# Designing a nanobody against Fgd5

The target is mouse FYVE, RhoGEF and PH domain-containing protein 5 (Fgd5).

Target sequence: RALVIAQELLSSEKAYVQMLQHLSLDFHGAVLRALENVEQEGREPLAQEELRQGLRELPAICDLHQGILESLEQRLGDCGEGQPQVADIFLAREQEFEHHAAHILQFDRYLGLLAESCLLSPRLATTVREFEQSSQGGGQSMKHRMLRVVQRLFQYQVLLTDYLNNLCPDSAEYDNTQSALTLISKVTDRANES

Starting nanobody, numbered sequentially along the chain: QLQLVETGGGLVKPGGSLRLSCVVSGFTFSRYFMAWVRQAPGKELEWVSSISSGGSYTYYEDSVKGRFTISTDNAKNTLYLQMSSLKPEDTAVYYCARESIYDRTLDEYFDHWGQGTQVTVSS

This is the structural model for those sequences.
């Protein structure tokens, strides 16, 4: 049923936001502090500057998804036995979503820059190692953990496709869900072209 | 019934090649990220490679990048890992795994696993 799939969208968004908050508050902050010490010395390798720029988008990405989560909670908290209405949540944030999703899709490149920066900074290497060994990390490499960030866009495609298949084709929510899928597909196709 | 079955492991000399296969059933294969994960003797599980739903994006752990190639054949519901330039440190049990869509905790990345296939790289 469409409501069951909408509830799974909410539950998985909550988990995704928790993951983004750990990255944005703990990892990102520690990495930026390590990079700021290098900047104060007046020399910063190009790889570290590009990494710094990419990481500054992470709090904004976290805020975007927090907004999506809050809207999902409100819509599904108010939904009785009627058909859920969640597709417009994505459509209302089209410009922000496209902007920040493009940065998410470049994470493989940013992880390469992180590795190079760790070679130049033992402090940064220690910070990354400590984060990988934390209880939230479960022993998985930072590269695989950051892949979870990229996976969300494809998870939306799966969830919204299942959702669409359980909506009345004549409903406005069906049309809105098709539009949301088109939006998400444009973002993933744009990353393909890069 | 959801199943993941690996084949293609074996003994190979350093510098050799192997192709691992994982045949899946019980779910729509093309809708999930799939992964290869390995466990060397006495070591923890190590993520090796992932491939996106639909197969358009591939990701590799640094130690295998350039040597291993992950791919899919959606018509056969089969995931592959082409391994080349094999080294003794690649010796492990290799697992096919489905990446979780519904991660309710930050420490569960895979929700289904195969039984594994042994790869041994030895002179």
């Amino acid at each position: 049923r469409a409501l069951v799939i909408a509830q799974e969208l909410l539950s998985s968004e909550k988990a995704y936001v928790q993951m983004l908050q750990h990255l944005s508050l703990d990892f990102h902050g520690a990495v930026l502090r390590a990079l700021e010490n290098v900047e104060q010395e007046g020399r910063e390798p190009l790889a570290q500057e590009e990494l710094r720029q990419g990481l500054r988008e992470l709090p904004a990405i976290c805020d975007l998804h927090q907004g999506i989560l809050e809207s999902l909670e409100q819509r599904l908290g108010d939904c009785g036995e009627g058909q859920p209405q969640v597709a417009d949540i994505f459509l209302a944030r089209e410009q922000e979503f496209e902007h920040h999703a493009a940065h998410i899709l470049q994470f493989d490149r940013y992880l390469g820059l992180l590795a190079e920066s760790c070679l130049l900074s033992p402090r940064l290497a220690t910070t990354v190692r400590e984060f990988e060994q934390s209880s939230q990390g479960g022993g998985q490499s930072m590269k695989h953990r950051m892949l979870r960030v990229v996976q969300r866009l494809f998870q939306y495609q799966v969830l919204l496709t299942d959702y669409l298949n359980n909506l009345c084709p004549d409903s406005a929510e069906y049309d809105n869900t098709q539009s949301a899928l088109t939006l998400i597909s444009k973002v993933t196709d744009r990353a393909n072209e890069s | 019934q959801l199943q993941l079955v690996e084949t293609g492991g074996g003994l190979v000399k350093p510098g050799g090649s192997l192709r691992l296969s994982c045949v899946v059933s019980g779910f729509t294969f093309s809708r999930y990220f799939m992964a290869w994960v390995r466990q060397a003797p006495g070591k923890e599980l190590e993520w090796v490679s992932s491939i996106s739903s639909g197969g358009s994006y591939t990701y590799y752990e640094d130690s295998v990048k350039g040597r291993f190639t992950i791919s899919t054949d959606n018509a056969k519901n089969t995931l592959y890992l082409q391994m080349s330039s094999l080294k003794p440190e690649d010796t492990a049990v290799y697992y096919c795994a489905r990446e979780s869509i519904y991660d309710r905790t930050l420490d569960e990345y895979f929700d289904h696993w195969g039984q594994g296939t042994q790869v041994t790289v030895s002179s």

All structures and outcomes here come from computation, not measurement.

## 1. F33W, A35H and T105S

The binder's CDR1 residue Phe33 rests against target Gln151 and Phe154, while Ala35 and CDR3's Thr105 make no lasting contact. How does this variant compare with the start?

Prediction: Binding is likely much improved, and the variant becomes the running best. Trp33 keeps both partners and adds target Val150, His35 grazes Gln151, and Ser105 stays free. The larger ring plausibly covers this helix better, though its effect is not isolated.

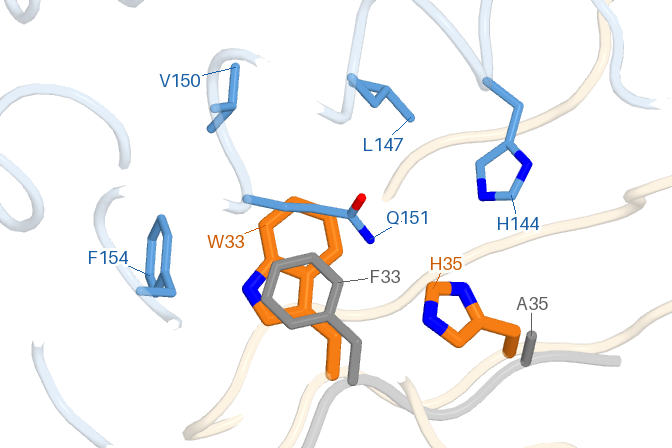
F33W and A35H near target Val150, Gln151 and Phe154, with old side chains gray, new ones orange and target residues blue. These views use one predicted model apiece and draw its polar contacts as dashes; only those that persist from model to model count as bonds in the text.

## 2. H35A, S50T and S105T

Binder His35 grazes target Gln151; Ser50 in CDR2 and Ser105 have no stable partners. What happens to binding when they are replaced?

Prediction: It likely goes down, so the running best stands. Thr50 meets target Leu147, but CDR1 loses contacts with target Val158, which may outweigh the gain.

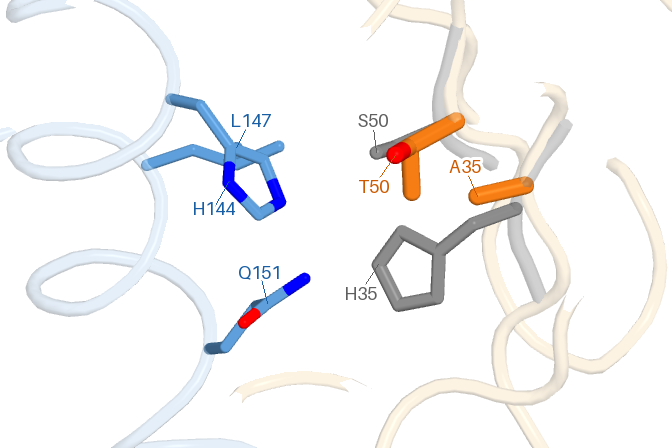
S50T and H35A near target His144, Leu147 and Gln151.

## 3. H35A, I101F and S105T

The same reversions at 35 and 105 accompany a replacement of CDR3's Ile101, which lies against target Gln155, Val158 and Leu159. How does predicted affinity change?

Prediction: It holds steady, and the running best stays. Phe101 covers the same residues in a shifted pose, and its backbone hydrogen-bonds to Gln155. Extra bulk seems to offer little here.

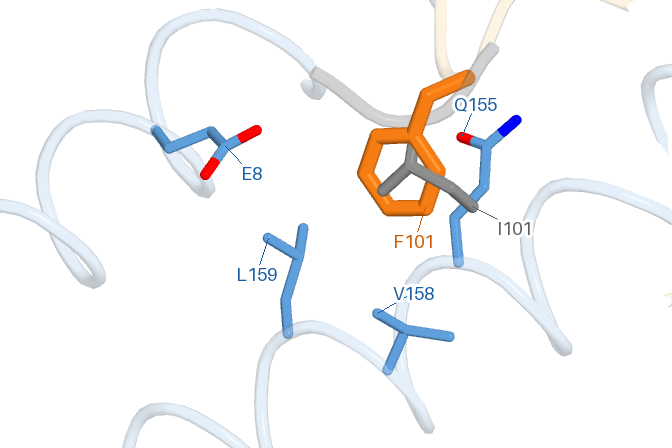
I101F beside target Gln155, Val158 and Leu159.

## 4. H35A, S56K and S105T

CDR2's Ser56 sits against target Asn192. Does replacing it with lysine, alongside both reversions, improve binding?

Prediction: No, expected binding is slightly worse, and the variant is dropped. Lys56 forms a salt bridge with target Asp189, but the binder shifts and loses contacts with target Val158 and Ala191. The new charge pair may not repay those losses.

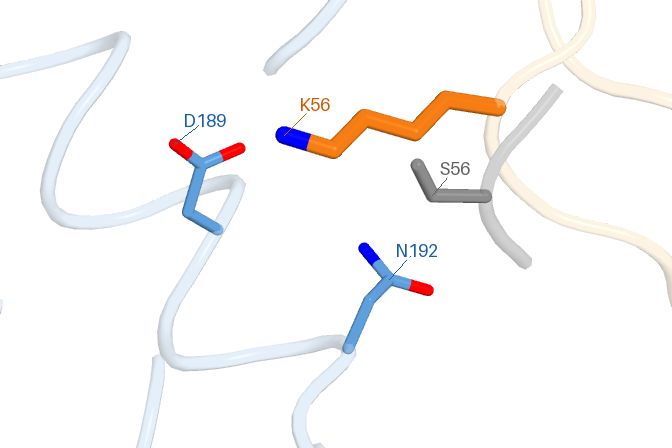
S56K beside target Asp189 and Asn192.

## 5. S53E, Y59R, L106Q and D107T

In CDR2, Ser53 brushes target Phe154, and Tyr59 contacts target Phe107 and Leu147. In CDR3, Leu106 lies on target Ala15, Gln18 and Met19, its backbone bonded to Arg148, while Asp107 skims Gln136. How does this variant compare with the running best?

Prediction: Binding is likely much impaired, so nothing is kept. Glu53 lies against target Phe154 and Val158, Arg59 pairs with Asp108, Gln106 loses the Gln18 and Arg148 contacts, and Thr107 meets Gln136. The pose shifts. Placing a charge against nonpolar side chains is one possible cost.

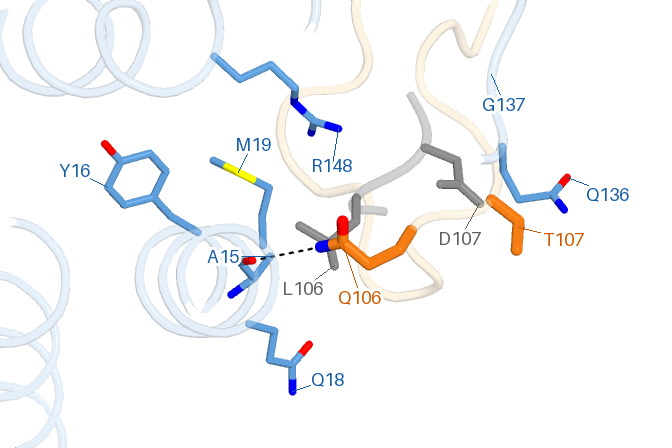
L106Q and D107T near target Ala15, Met19, Gln136 and Arg148.

## 6. H35A, S53Y and S105T

Binder Ser53, at the edge of target Phe154, now becomes tyrosine alongside both reversions. What happens to binding?

Prediction: It likely goes down, leaving the running best in place. Tyr53 finds no stable partner, and framework Trp47 loses target Leu147. The large ring may fit poorly here.

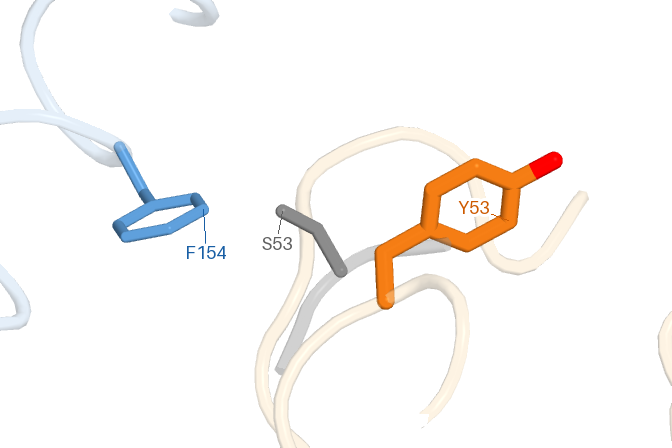
S53Y near target Phe154.

## 7. H35A, I101V, D103E, R104K and L106W

Binder Asp103 grazes target Glu8, and Arg104 hydrogen-bonds to Ser11. Also replaced are His35 near Gln151, Ile101 by Val158 and Leu106 by Met19. How does predicted affinity change?

Prediction: It rises slightly, giving a new running best. Val101 keeps isoleucine's partners, Glu103 forms a salt bridge with target Arg148, and Trp106 lies against target Met19, His22 and Arg145. Lys104 gives up Ser11, while binder Glu99 gains bonds to His144, Arg148 and Gln151. Better pairing with the positive Arg148 may contribute.

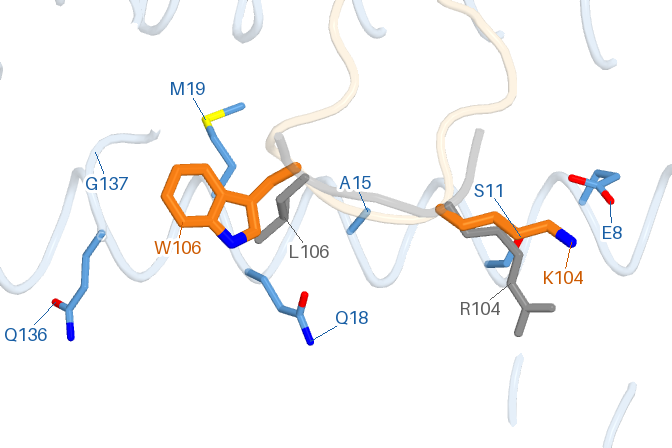
L106W and R104K near target Ser11, Ala15 and Met19.

## 8. E99L, V101L and W106N

In CDR3, Glu99 bonds to target His144, Arg148 and Gln151, Val101 touches Gln155, Val158 and Leu159, and Trp106 covers Met19, His22 and Arg145. Do these replacements improve binding?

Prediction: No, modelled binding is worse, and they are discarded. Leu99 retains only Gln151, Leu101 only Val158, and Asn106 contacts Met19 and Arg148. Leucine cannot reproduce glutamate's polar bonds, a plausible but unisolated cause.

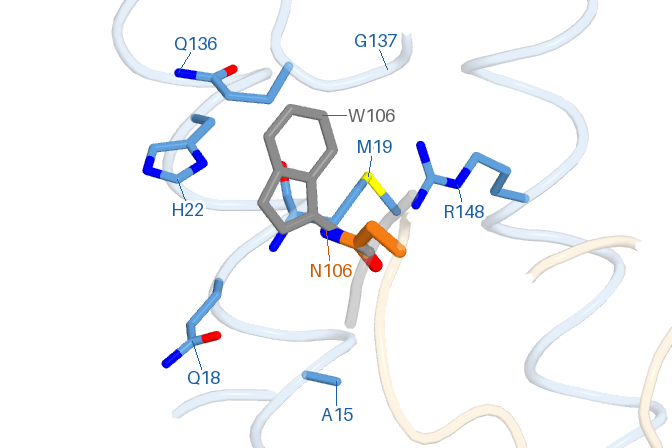
W106N near target Met19, His22 and Arg148.

## 9. S53P, E103M, W106E and D107Y

Binder Ser53 brushes target Phe154, Glu103 pairs with Arg148, Trp106 covers the patch around Met19, and Asp107 has no steady partner. How does this variant compare with the running best?

Prediction: Binding is likely improved, and all these replacements carry forward. Pro53 settles on Phe154. Met103 lies against target Ala15, Tyr16 and Arg148, its backbone bonded to Ser12. Glu106 hydrogen-bonds to target His22 and the Met19 backbone, and Tyr107 reaches Ser135. Added nonpolar contact and hydrogen bonds may together outweigh the lost salt bridge.

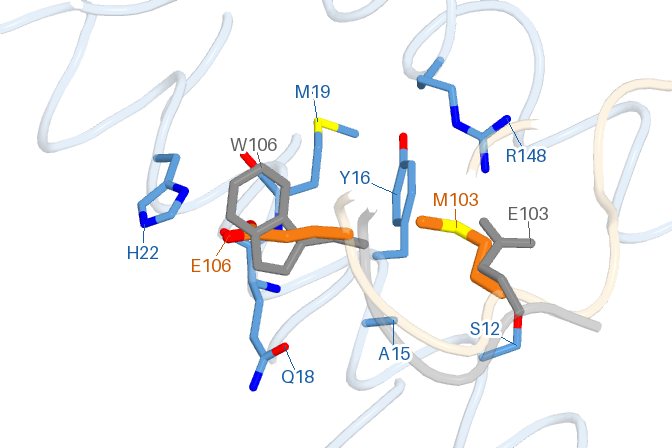
W106E and E103M near target Tyr16, Met19, His22 and Arg148.

## 10. K65Y, K104R and Y107D

Framework Lys65 sits near the target's similarly charged Lys143. Binder Lys104 grazes Ala15, and Tyr107 rests on Ser135. What happens to binding in this variant?

Prediction: It likely stays put, as does the running best. Tyr65 removes the like-charge pairing, Arg104 forms a salt bridge with target Glu8, and Asp107 skims Gly137. Hydrogen bonds lost from binder Ser100 and Glu106 may offset any benefit.

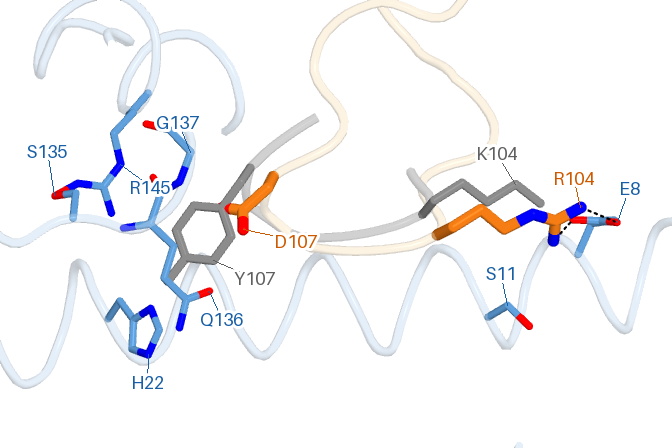
Y107D and K104R near target Glu8, Ser135 and Gly137.

## 11. K65Y, K104R and Y107H

Both lysine replacements return, while binder Tyr107, against target Ser135, becomes histidine. How does predicted affinity change?

Prediction: It holds steady, and the variant is not adopted. His107 contacts target Gln136, Arg104 only brushes Ala15, and Tyr65 has no partner. These positions appear tolerant.

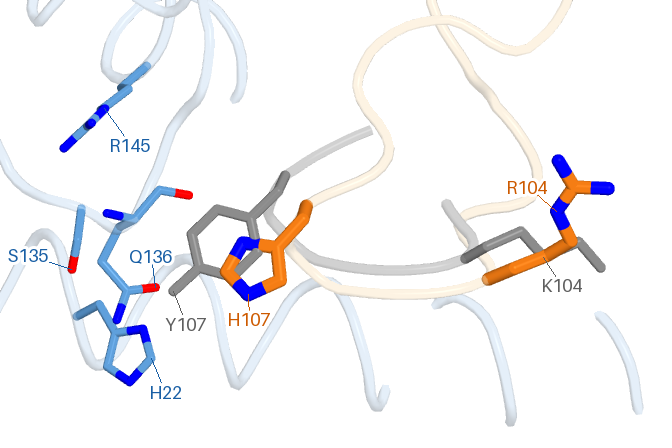
Y107H and K104R with target Ser135 and Gln136.

## 12. Y59G

Binder Tyr59 lies against target Phe107 and Leu147. Does removing its side chain improve binding?

Prediction: No, the computed effect is roughly neutral, and Tyr59 stays. Gly59 makes only glancing contact with target Leu111 and Leu147, while binder Arg31 gains contacts with Val158 and Asp162. Either the ring contributes little or those gains compensate.

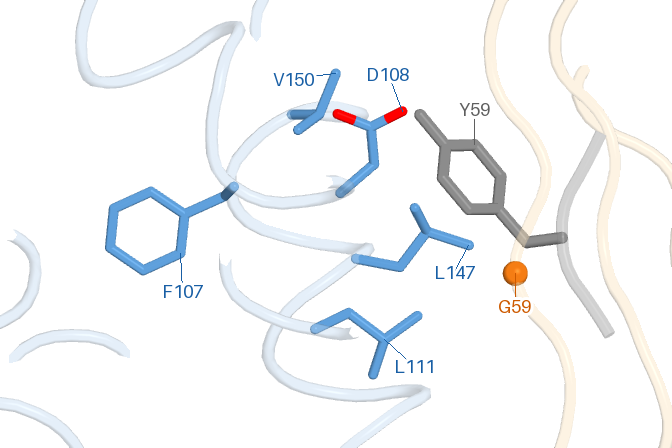
Y59G near target Phe107, Leu111 and Leu147.

## 13. W33V and Y107S

Binder Trp33 spans target Leu147, Val150, Gln151 and Phe154, and Tyr107 touches Ser135. How does this variant compare with the running best?

Prediction: Binding is likely much impaired, and the variant is dropped. Val33 reaches only Phe154, Ser107 grazes target Arg148, and the pose moves. Since other variants tolerate changes at 107, losing tryptophan's broad surface is the likelier cause.

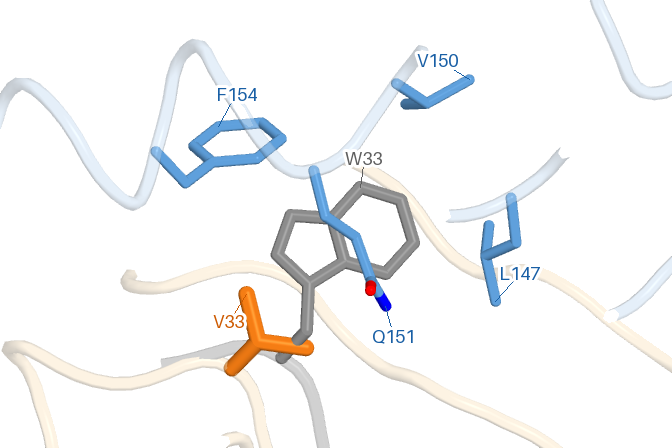
W33V beside target Leu147, Val150, Gln151 and Phe154.

## 14. Y57H, K104R and S105T

CDR2's Tyr57 touches target Ile104 and hydrogen-bonds to the backbone of Ala191 and Asn192. Binder Lys104 and Ser105 skim target Ala15. Do these replacements improve binding?

Prediction: No, expected binding is about the same, so the running best stands. His57 loses Ile104 but keeps the backbone bonds, which may be what matters here. Binder Arg104 pairs with target Glu8 without evident benefit.

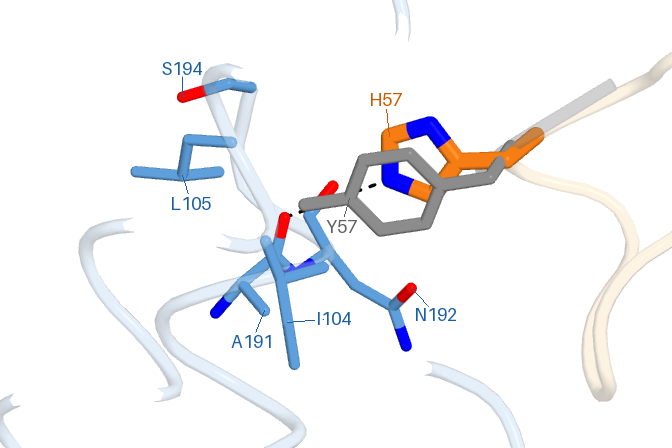
Y57H near target Ile104, Ala191 and Asn192.

## The resulting design

Variant 9 is best overall and is predicted to bind far better than the start. It carries F33W, S53P, I101V, D103M, R104K, T105S, L106E and D107Y.

Final sequence: QLQLVETGGGLVKPGGSLRLSCVVSGFTFSRYWMAWVRQAPGKELEWVSSISPGGSYTYYEDSVKGRFTISTDNAKNTLYLQMSSLKPEDTAVYYCARESVYMKSEYEYFDHWGQGTQVTVSS

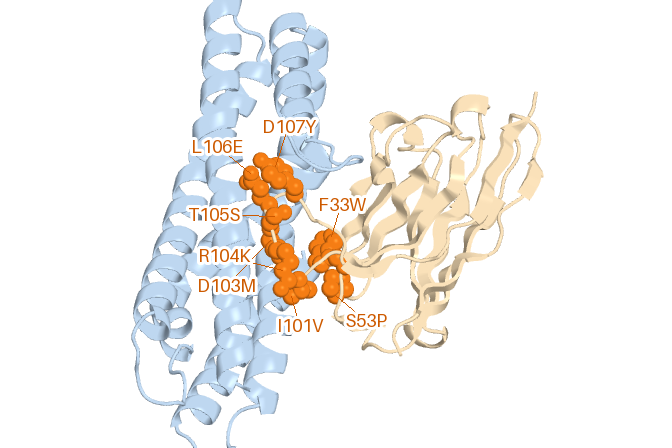
The final complex, with the target pale blue, the binder pale orange and side chains that differ from the start as orange spheres.

## What this target wants

The predictions favor a broad aromatic side chain at binder position 33, covering the target helix from Leu147 to Phe154, with compact proline at 53 beside Phe154. In CDR3, they favor glutamate at 99 facing target His144, Arg148 and Gln151, and a modest hydrophobic residue at 101 against Val158 and Leu159. Methionine at 103 and glutamate at 106 suit the target helix running from Ser12 to His22. These preferences are inferred from grouped replacements.

Binder positions 65, 104, 105 and 107 appear flexible in their chemistry, 57 accepts histidine, and 59 tolerates glycine. The predictions argue against shrinking 33, making 99 nonpolar, or putting a charge or large ring at 53. An added salt bridge is no assurance of better predicted binding, especially when the pose shifts and existing contacts are lost.